# Designing a minibinder against pyruvate synthase

Target, pyruvate synthase: MIAMYEIRFHGRGGQGAVTASRILAAAAFLEGKYAVSFPFFGTERRGAPVTAFTRIDENEIYVKSQIYDPDIIVVLDTYVLRTSNVTDGLKSGGIAVINSPLPPESFNLNAKVATVDAVGIAVKHGLGSRANPVINTSMIGAFAKATGLVSLESVLKSTETNVPGKVKENLDAVKEAYESVKVGW

Starting binder: MKKVIVNSEKELEELKAEIKSKSPDGRVAMVIEEEGPDDDNTEVYFFFLEDDGKLKAIKVTLKKQ

A model of the two together, with the target as the first chain:
């Protein structure tokens, strides 16, 4: 049986960290687990990293505090690697799922690294604009493959429920991200 | 997605209990989505299964006290 898993999302405003966190929580719920999800916004709207949190457990969850020592981090934008200590508190043996076209070995992090080119996938499927691609659903597809914490099927069903539009395109992006994520361990 | 407004934590918990009682597996997930800059409301999602096993969601606006 698993203990509680704690997942922390790192991104910039508008990149959908909150939606990604919700998609994950609902996917875990579909698999008979309990999940909570909630955002953390800094008080400065411009430039502040947006974080979101998901907790997953076999039992009902009553904890609503921030996640300071995650099991897994999801990095929606590598820019935040330069401006924030995203691995802060990441547990030993923890996983980082990173939006990057670069291979996992390109990252010198104290973590098990998986990478996916979520920007390339978004552009291919017409999700958002080239300047502001919608990458959040792809990141959960990659997360599912890399961690095994939720299945592709559950992520697809959750995505269908949780995205506001372009459902088919988002489902295709999830599948491509799942199939193309590079797992560095 | 169905949208509902509740005016208190008590009403939120009553809605959660109602959804739980109607769900075939007796489960409901609650996802808190922190409100935007006006701070007056909390946005919450309830996820549950229907009789066909499909995931459904209700988006709930919890009005400040």

Every structure and outcome here was computed by a model, and none was measured in a binding experiment.

## The binder's sheet and helix

The first variant combined E34K and F48Y, and it came out ahead of the starting design in the prediction. Binder Glu34, in the second strand, had rested against target Pro39, whereas lysine found no lasting partner. Binder position 48, in the third strand, only grazed target Phe29 with either ring. These contacts did not explain the gain, and neither mutation was tested alone. Both were kept, making this the baseline, the design against which the next variant was judged.

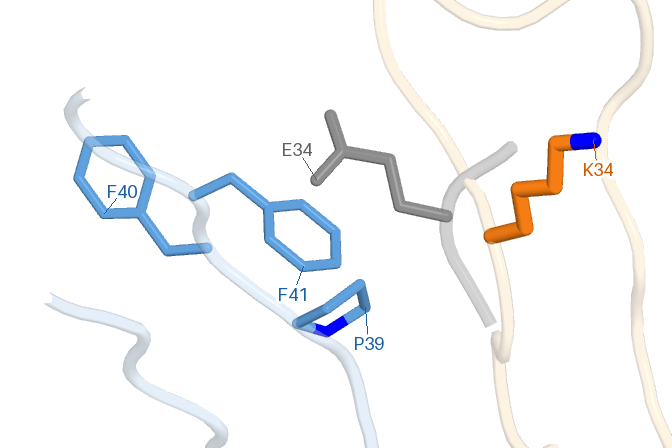
E34K near target Pro39, Phe40 and Phe41, with the old side chain in gray, the new one in orange and the target's residues in blue. These views use one predicted model apiece and draw its polar contacts as dashes; some don't hold up in repeat predictions, and the text doesn't count them.

K20Y was predicted to be harmful. Lys20, on the binder's helix, had formed a salt bridge with target Glu60, and the uncharged tyrosine made no steady contact in its place. Binder Met1 picked up a contact with target Thr161, but this apparently did not make up for the lost charge pair. Lys20 stayed.

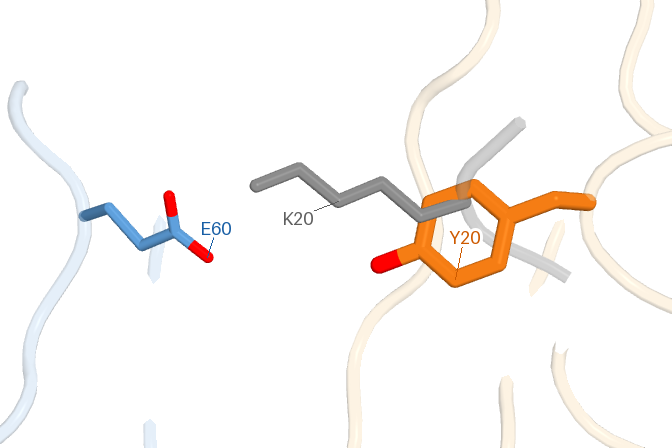
K20Y beside target Glu60.

## Around the target's Phe29

With R27Y and F47V, the binder was far less likely to bind, by the model. Arg27, in a binder loop, had hydrogen-bonded to the backbone of target Phe29 and Lys33 while lying against Phe29, Gly32 and Tyr34. Binder Phe47, in the third strand, had covered target Arg22, Ala26, Phe29 and Asn162. The model could not place the variant reliably, so there were no new contacts to interpret. Two well-connected side chains had changed at once, and either could have been responsible.

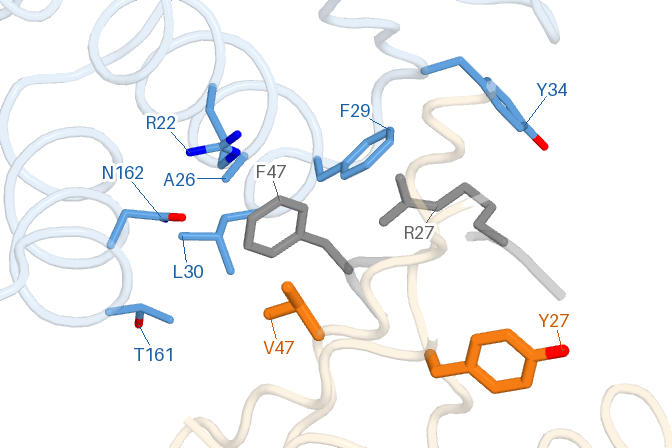
F47V and R27Y with target Arg22, Ala26, Phe29, Leu30, Tyr34, Thr161 and Asn162.

R27S, on its own, came out far behind the baseline in the prediction. Serine lost the hydrogen bonds and only brushed target Phe29. Arginine can lay its long chain along a surface and still donate hydrogen bonds to backbone carbonyls from its tip. Serine is also a donor, but it probably lacked the reach for either task.

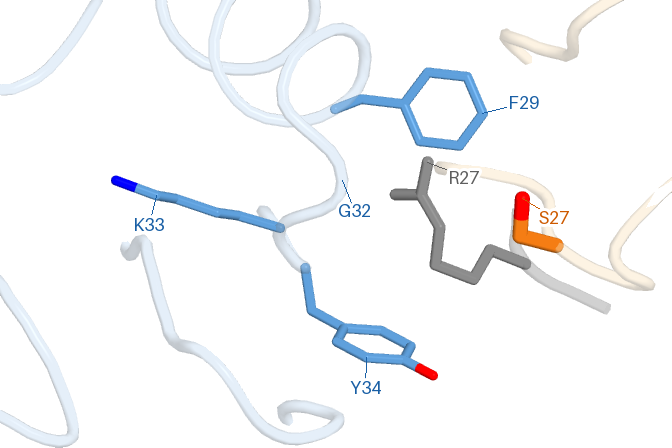
R27S with target Phe29, Gly32, Lys33 and Tyr34.

The variant carrying A29V and A57P was far inferior by the score. In the binder's second strand, Val29 kept alanine's contact with target Phe29 and added Ala35. In the fourth strand, Pro57 pressed against target Thr161, which alanine had hardly reached. Meanwhile binder Phe47 lost touch with target Ala26. Proline lacks the backbone NH used in strand pairing and may have distorted the sheet, although its effect could not be separated from valine's. Added contacts did not guarantee a better design.

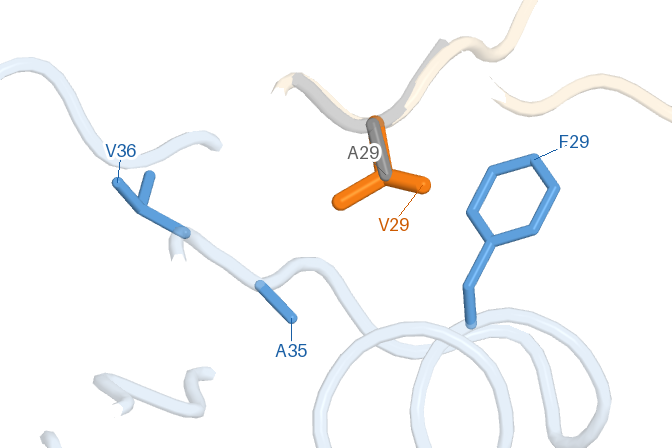
A29V with target Phe29, Ala35 and Val36.

D38E together with L49P was predicted to be very harmful. Binder Asp38 sat in a loop with no regular target partner, while binder Leu49, in the third strand, lay against target Phe29. No dependable arrangement of the complex emerged. The proline was the likelier cause, since it removed a hydrophobic side chain and constrained a strand's backbone, whereas D38E only lengthened an acid.

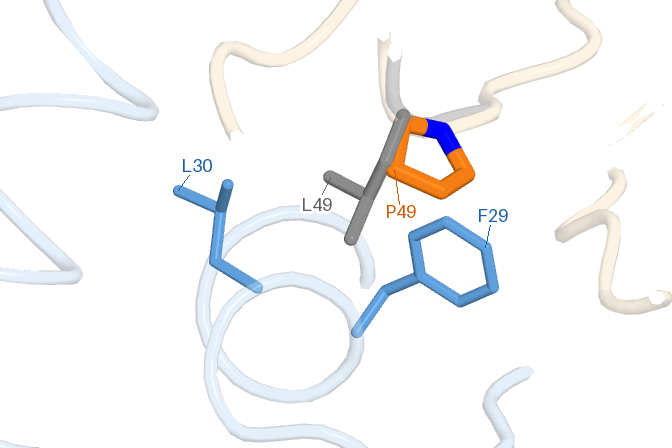
L49P with target Phe29 and Leu30.

Pairing F47L with L49V left the design behind in the prediction. Binder Leu47 still met target Ala26 and Phe29 but no longer reached Arg22 or Asn162, and binder Val49 stayed on Phe29. Elsewhere, binder Tyr45 lost its contact with target Arg22, while binder Met30 gained a backbone hydrogen bond with target Ser37 and a contact with Lys64. The smaller side chains may have let the sheet shift, at the cost of covering less of the target's helices.

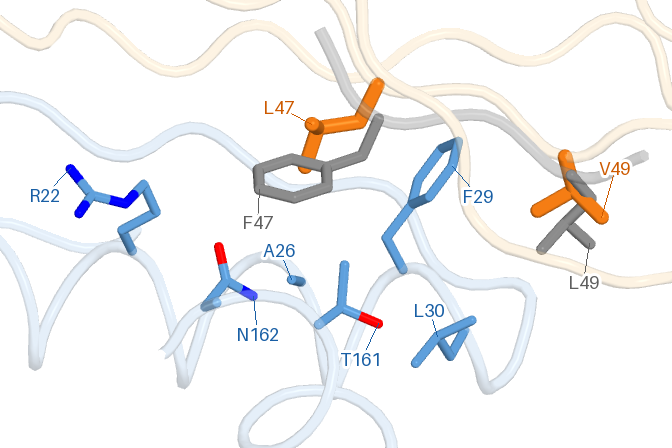
F47L and L49V with target Arg22, Ala26, Phe29, Leu30, Thr161 and Asn162.

R27N and A29S made a variant that was much less likely to bind, by the model. Binder Asn27 merely skimmed target Phe29 and Tyr34, without arginine's hydrogen bonds. Binder Ser29 remained against target Phe29 and added a hydrogen bond to the backbone of Ala35. Since shortening residue 27 had been very costly on its own, it could plausibly account for this result too, leaving serine's effect at position 29 unknown.

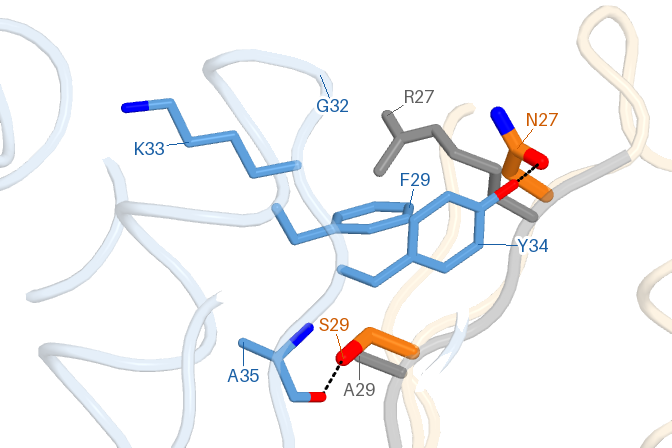
R27N and A29S with target Phe29, Gly32, Lys33, Tyr34 and Ala35.

Y45F with L49F proved inferior by the score. Both positions lay in the binder's third strand. Phe45 leaned on target Arg22 as tyrosine had, Phe49 touched target Leu30 as well as Phe29, and binder Glu33 added packing against Arg22. The contacts offered no clear reason for the decline. The missing hydroxyl or the bulkier ring might have mattered, and the baseline retained Tyr45 and Leu49.

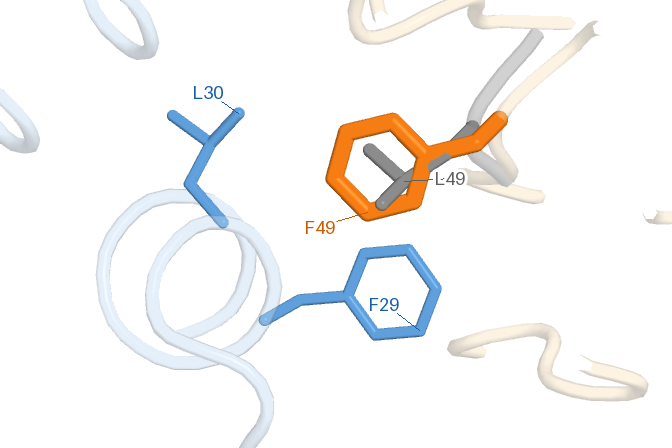
L49F with target Phe29 and Leu30.

L55A made the design less likely to bind, by the model. Leu55, in the binder's fourth strand, had sat against a largely nonpolar target patch around Phe29 and Thr161, and alanine made only glancing contact with Phe29 and Leu30. Binder Ala29 gained a contact with target Ala35, and binder Met30 formed backbone hydrogen bonds with target Ala35 and Ser37. This extra strand pairing seemingly could not replace the leucine's hydrophobic packing.

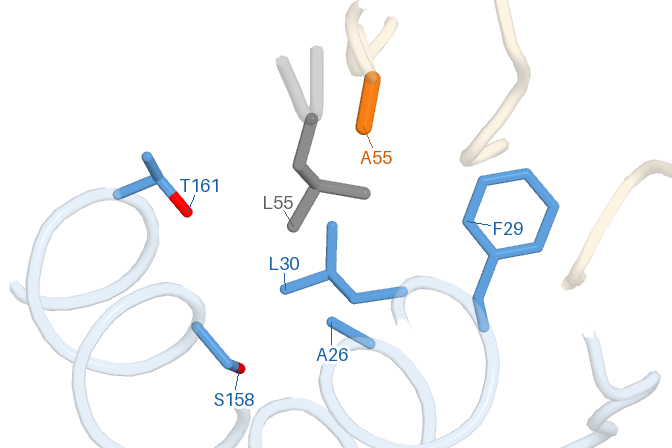
L55A with target Ala26, Phe29, Leu30, Ser158 and Thr161.

## Target Arg22 and the neighboring surface

The combination of E33F and F47M fell far behind in the prediction. Glu33, in the binder's second strand, had formed a salt bridge with target Arg22, and phenylalanine traded it for packing on Val18. Binder Met47 kept only target Ala26 among the old ring's partners, though binder Met30 gained a contact with target Lys64. Both mutations withdrew an interaction from Arg22, and both may have contributed.

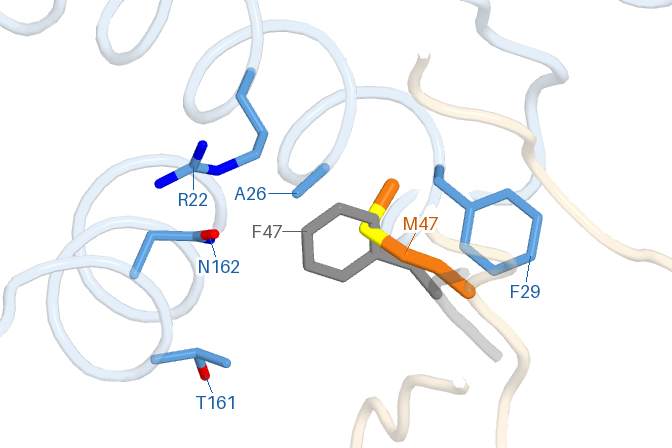
F47M with target Arg22, Ala26, Phe29, Thr161 and Asn162.

Y45F and L49P together were predicted to do great harm. Binder Tyr45 and Leu49 had touched target Arg22 and Phe29, respectively, but the model found no convincing way to seat the mutated binder. Y45F had been compatible with a defined complex when paired with L49F, whereas both variants containing Pro49 lacked one. That pattern again suggested that proline disrupted the strand.

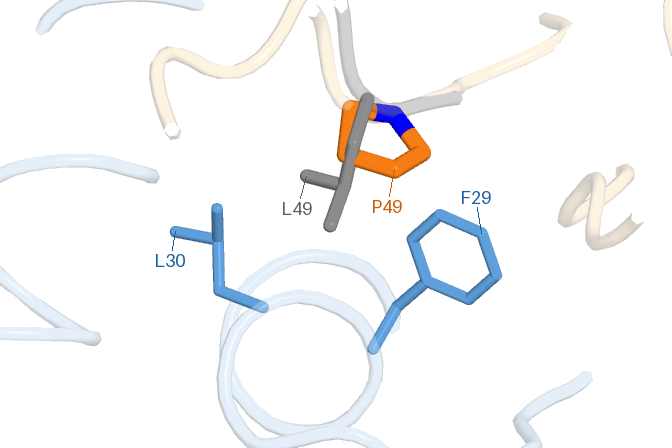
L49P with target Phe29 and Leu30.

R27E was greatly inferior by the score. Binder Glu27 still touched target Phe29 but lost Gly32, Tyr34 and the backbone hydrogen bonds, and binder Leu49 also came away from Phe29. A carboxylate cannot donate hydrogen bonds to carbonyl oxygens. Taken with the serine result, this suggested that the site needed both arginine's length and its donor groups.

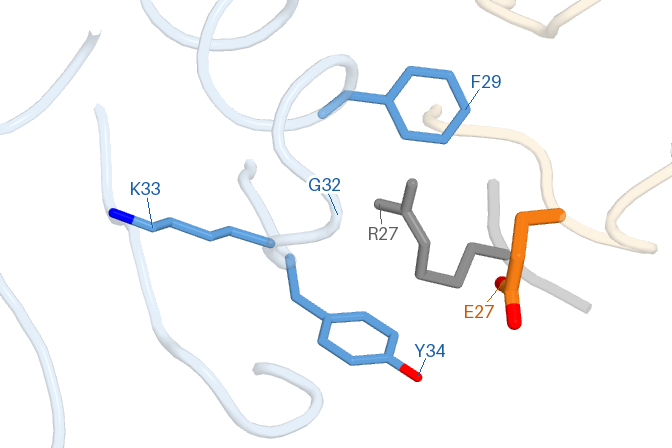
R27E with target Phe29, Gly32, Lys33 and Tyr34.

E33D was predicted to be helpful. Binder Asp33 made the same salt bridge with target Arg22 as glutamate had, so the contacts alone did not account for the improvement. Aspartate is shorter by one methylene group, and it may have held the charge in place with less flexibility to give up. The mutation joined the baseline.

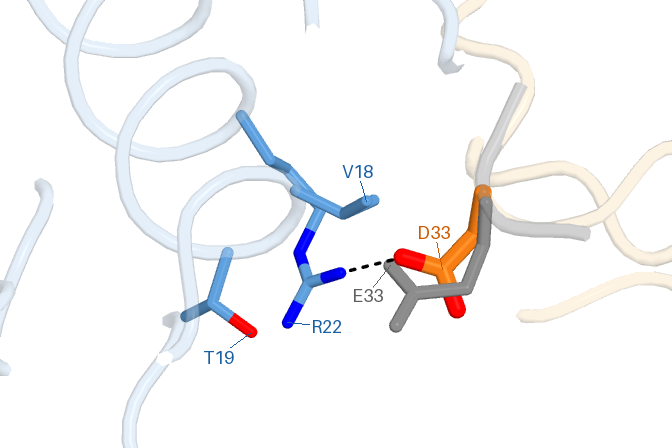
E33D with target Val18, Thr19 and Arg22.

D33V made the binder far less likely to bind, by the model, than this new baseline. Valine packed against target Val18 but could not form the salt bridge with Arg22. Because no other position changed, this was good evidence that the negative charge was worth more here than a small hydrophobic contact, even though valine generally suits strands.

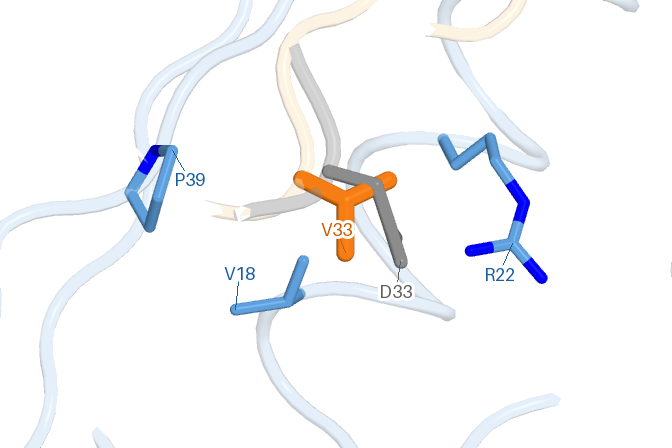
D33V with target Val18, Arg22 and Pro39.

## The binder's strands against the target's helices

A29P combined with D33M came out a long way behind in the prediction. Binder Pro29 still touched target Phe29, while binder Met33 exchanged the Arg22 salt bridge for contact with target Val18, as valine and phenylalanine had. Binder Ile32 also lost its packing on target Phe38 and Pro39. Losing the charge could have been enough, and a proline in the same strand may have added strain.

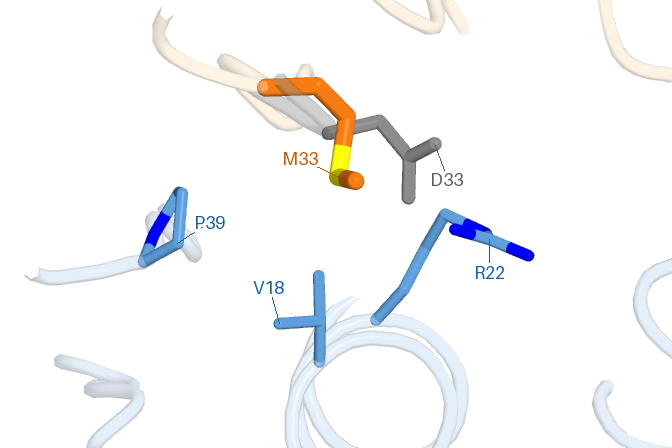
D33M with target Val18, Arg22 and Pro39.

The variant with Y45W and L55I was inferior by the score. Binder Trp45 stayed against target Arg22. Binder Ile55 kept target Phe29 and gained Ala26 and Leu30, but gave up leucine's contact with Thr161. Isoleucine branches closer to the backbone, which may have redirected its packing, though the larger ring at position 45 could equally have been at fault. Neither mutation was kept.

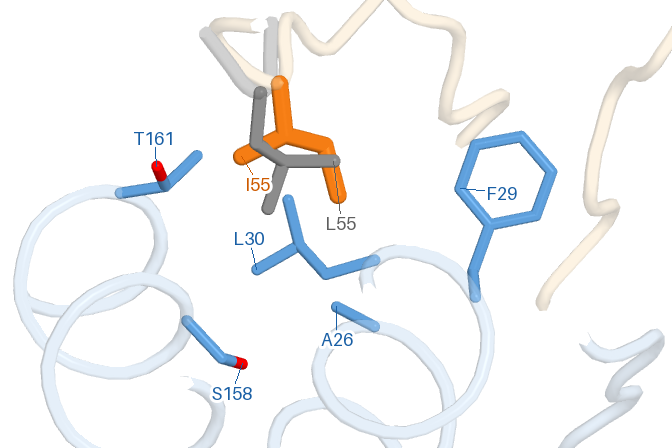
L55I with target Ala26, Phe29, Leu30, Ser158 and Thr161.

A29L and V31T put the design far ahead in the prediction. Binder Ala29 had touched only target Phe29, whereas leucine also reached Ala25, Ala26 and Ala35, spanning a target helix and the adjacent strand. Binder Thr31, similar in shape to valine, kept the contacts with target Arg22 and Ser37. Elsewhere, binder Asp33 gained packing on target Val18, and binder Leu55 on Ser158. Leucine plausibly filled a hydrophobic space that alanine had left open, but threonine's share in the gain was not isolated. Both mutations were kept.

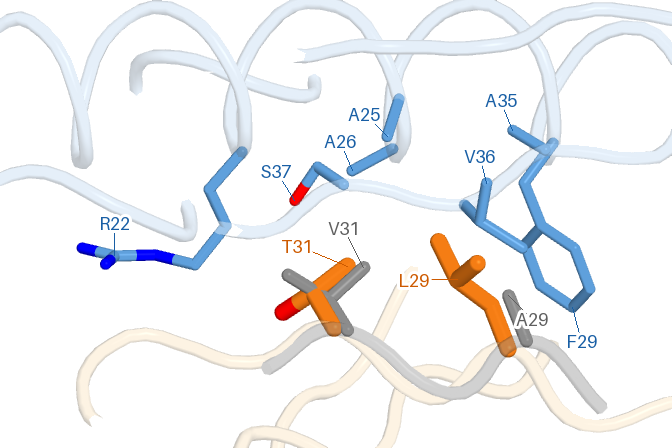
A29L and V31T with target Arg22, Ala25, Ala26, Phe29, Ala35, Val36 and Ser37.

## What the target asks of a binder

The best design carried A29L, V31T, E33D, E34K and F48Y. It came out far ahead of the starting binder in the prediction, and its interface was modelled with confidence.

Final binder: MKKVIVNSEKELEELKAEIKSKSPDGRVLMTIDKEGPDDDNTEVYFFYLEDDGKLKAIKVTLKKQ

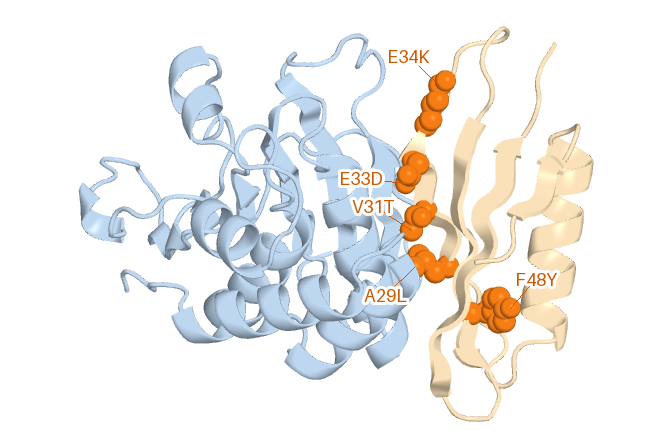
The whole final complex, with the target in pale blue, the binder in pale orange and the side chains that differ from the start as orange spheres.

The predictions favored a hydrophobic cluster around target Phe29, formed by binder Leu29, Phe47, Leu49 and Leu55. Leucine at 55 outperformed alanine in a direct comparison. The case for the other three positions rested on paired mutations and was less certain.

Beside that cluster, the model favored specific polar partners. Binder position 27 did best with arginine, a long donor that reached the backbone of target Phe29 and Lys33. Position 33 did best with an acid facing target Arg22, preferably aspartate, while binder Thr31 and Tyr45 also lay against that arginine. Binder Ile32 paired its backbone with target Ser37, and lysine was preferred to tyrosine at binder position 20, where it had met target Glu60.

The predictions argued against replacing Arg27, trading the acid at 33 for a hydrophobic residue, or shrinking Phe47 or Leu55. Every variant with a new proline in a strand also fared far worse, although each carried a second mutation. Extra contacts did not rescue variants that had given up these charge pairs, hydrogen bonds or well-fitted hydrophobic side chains.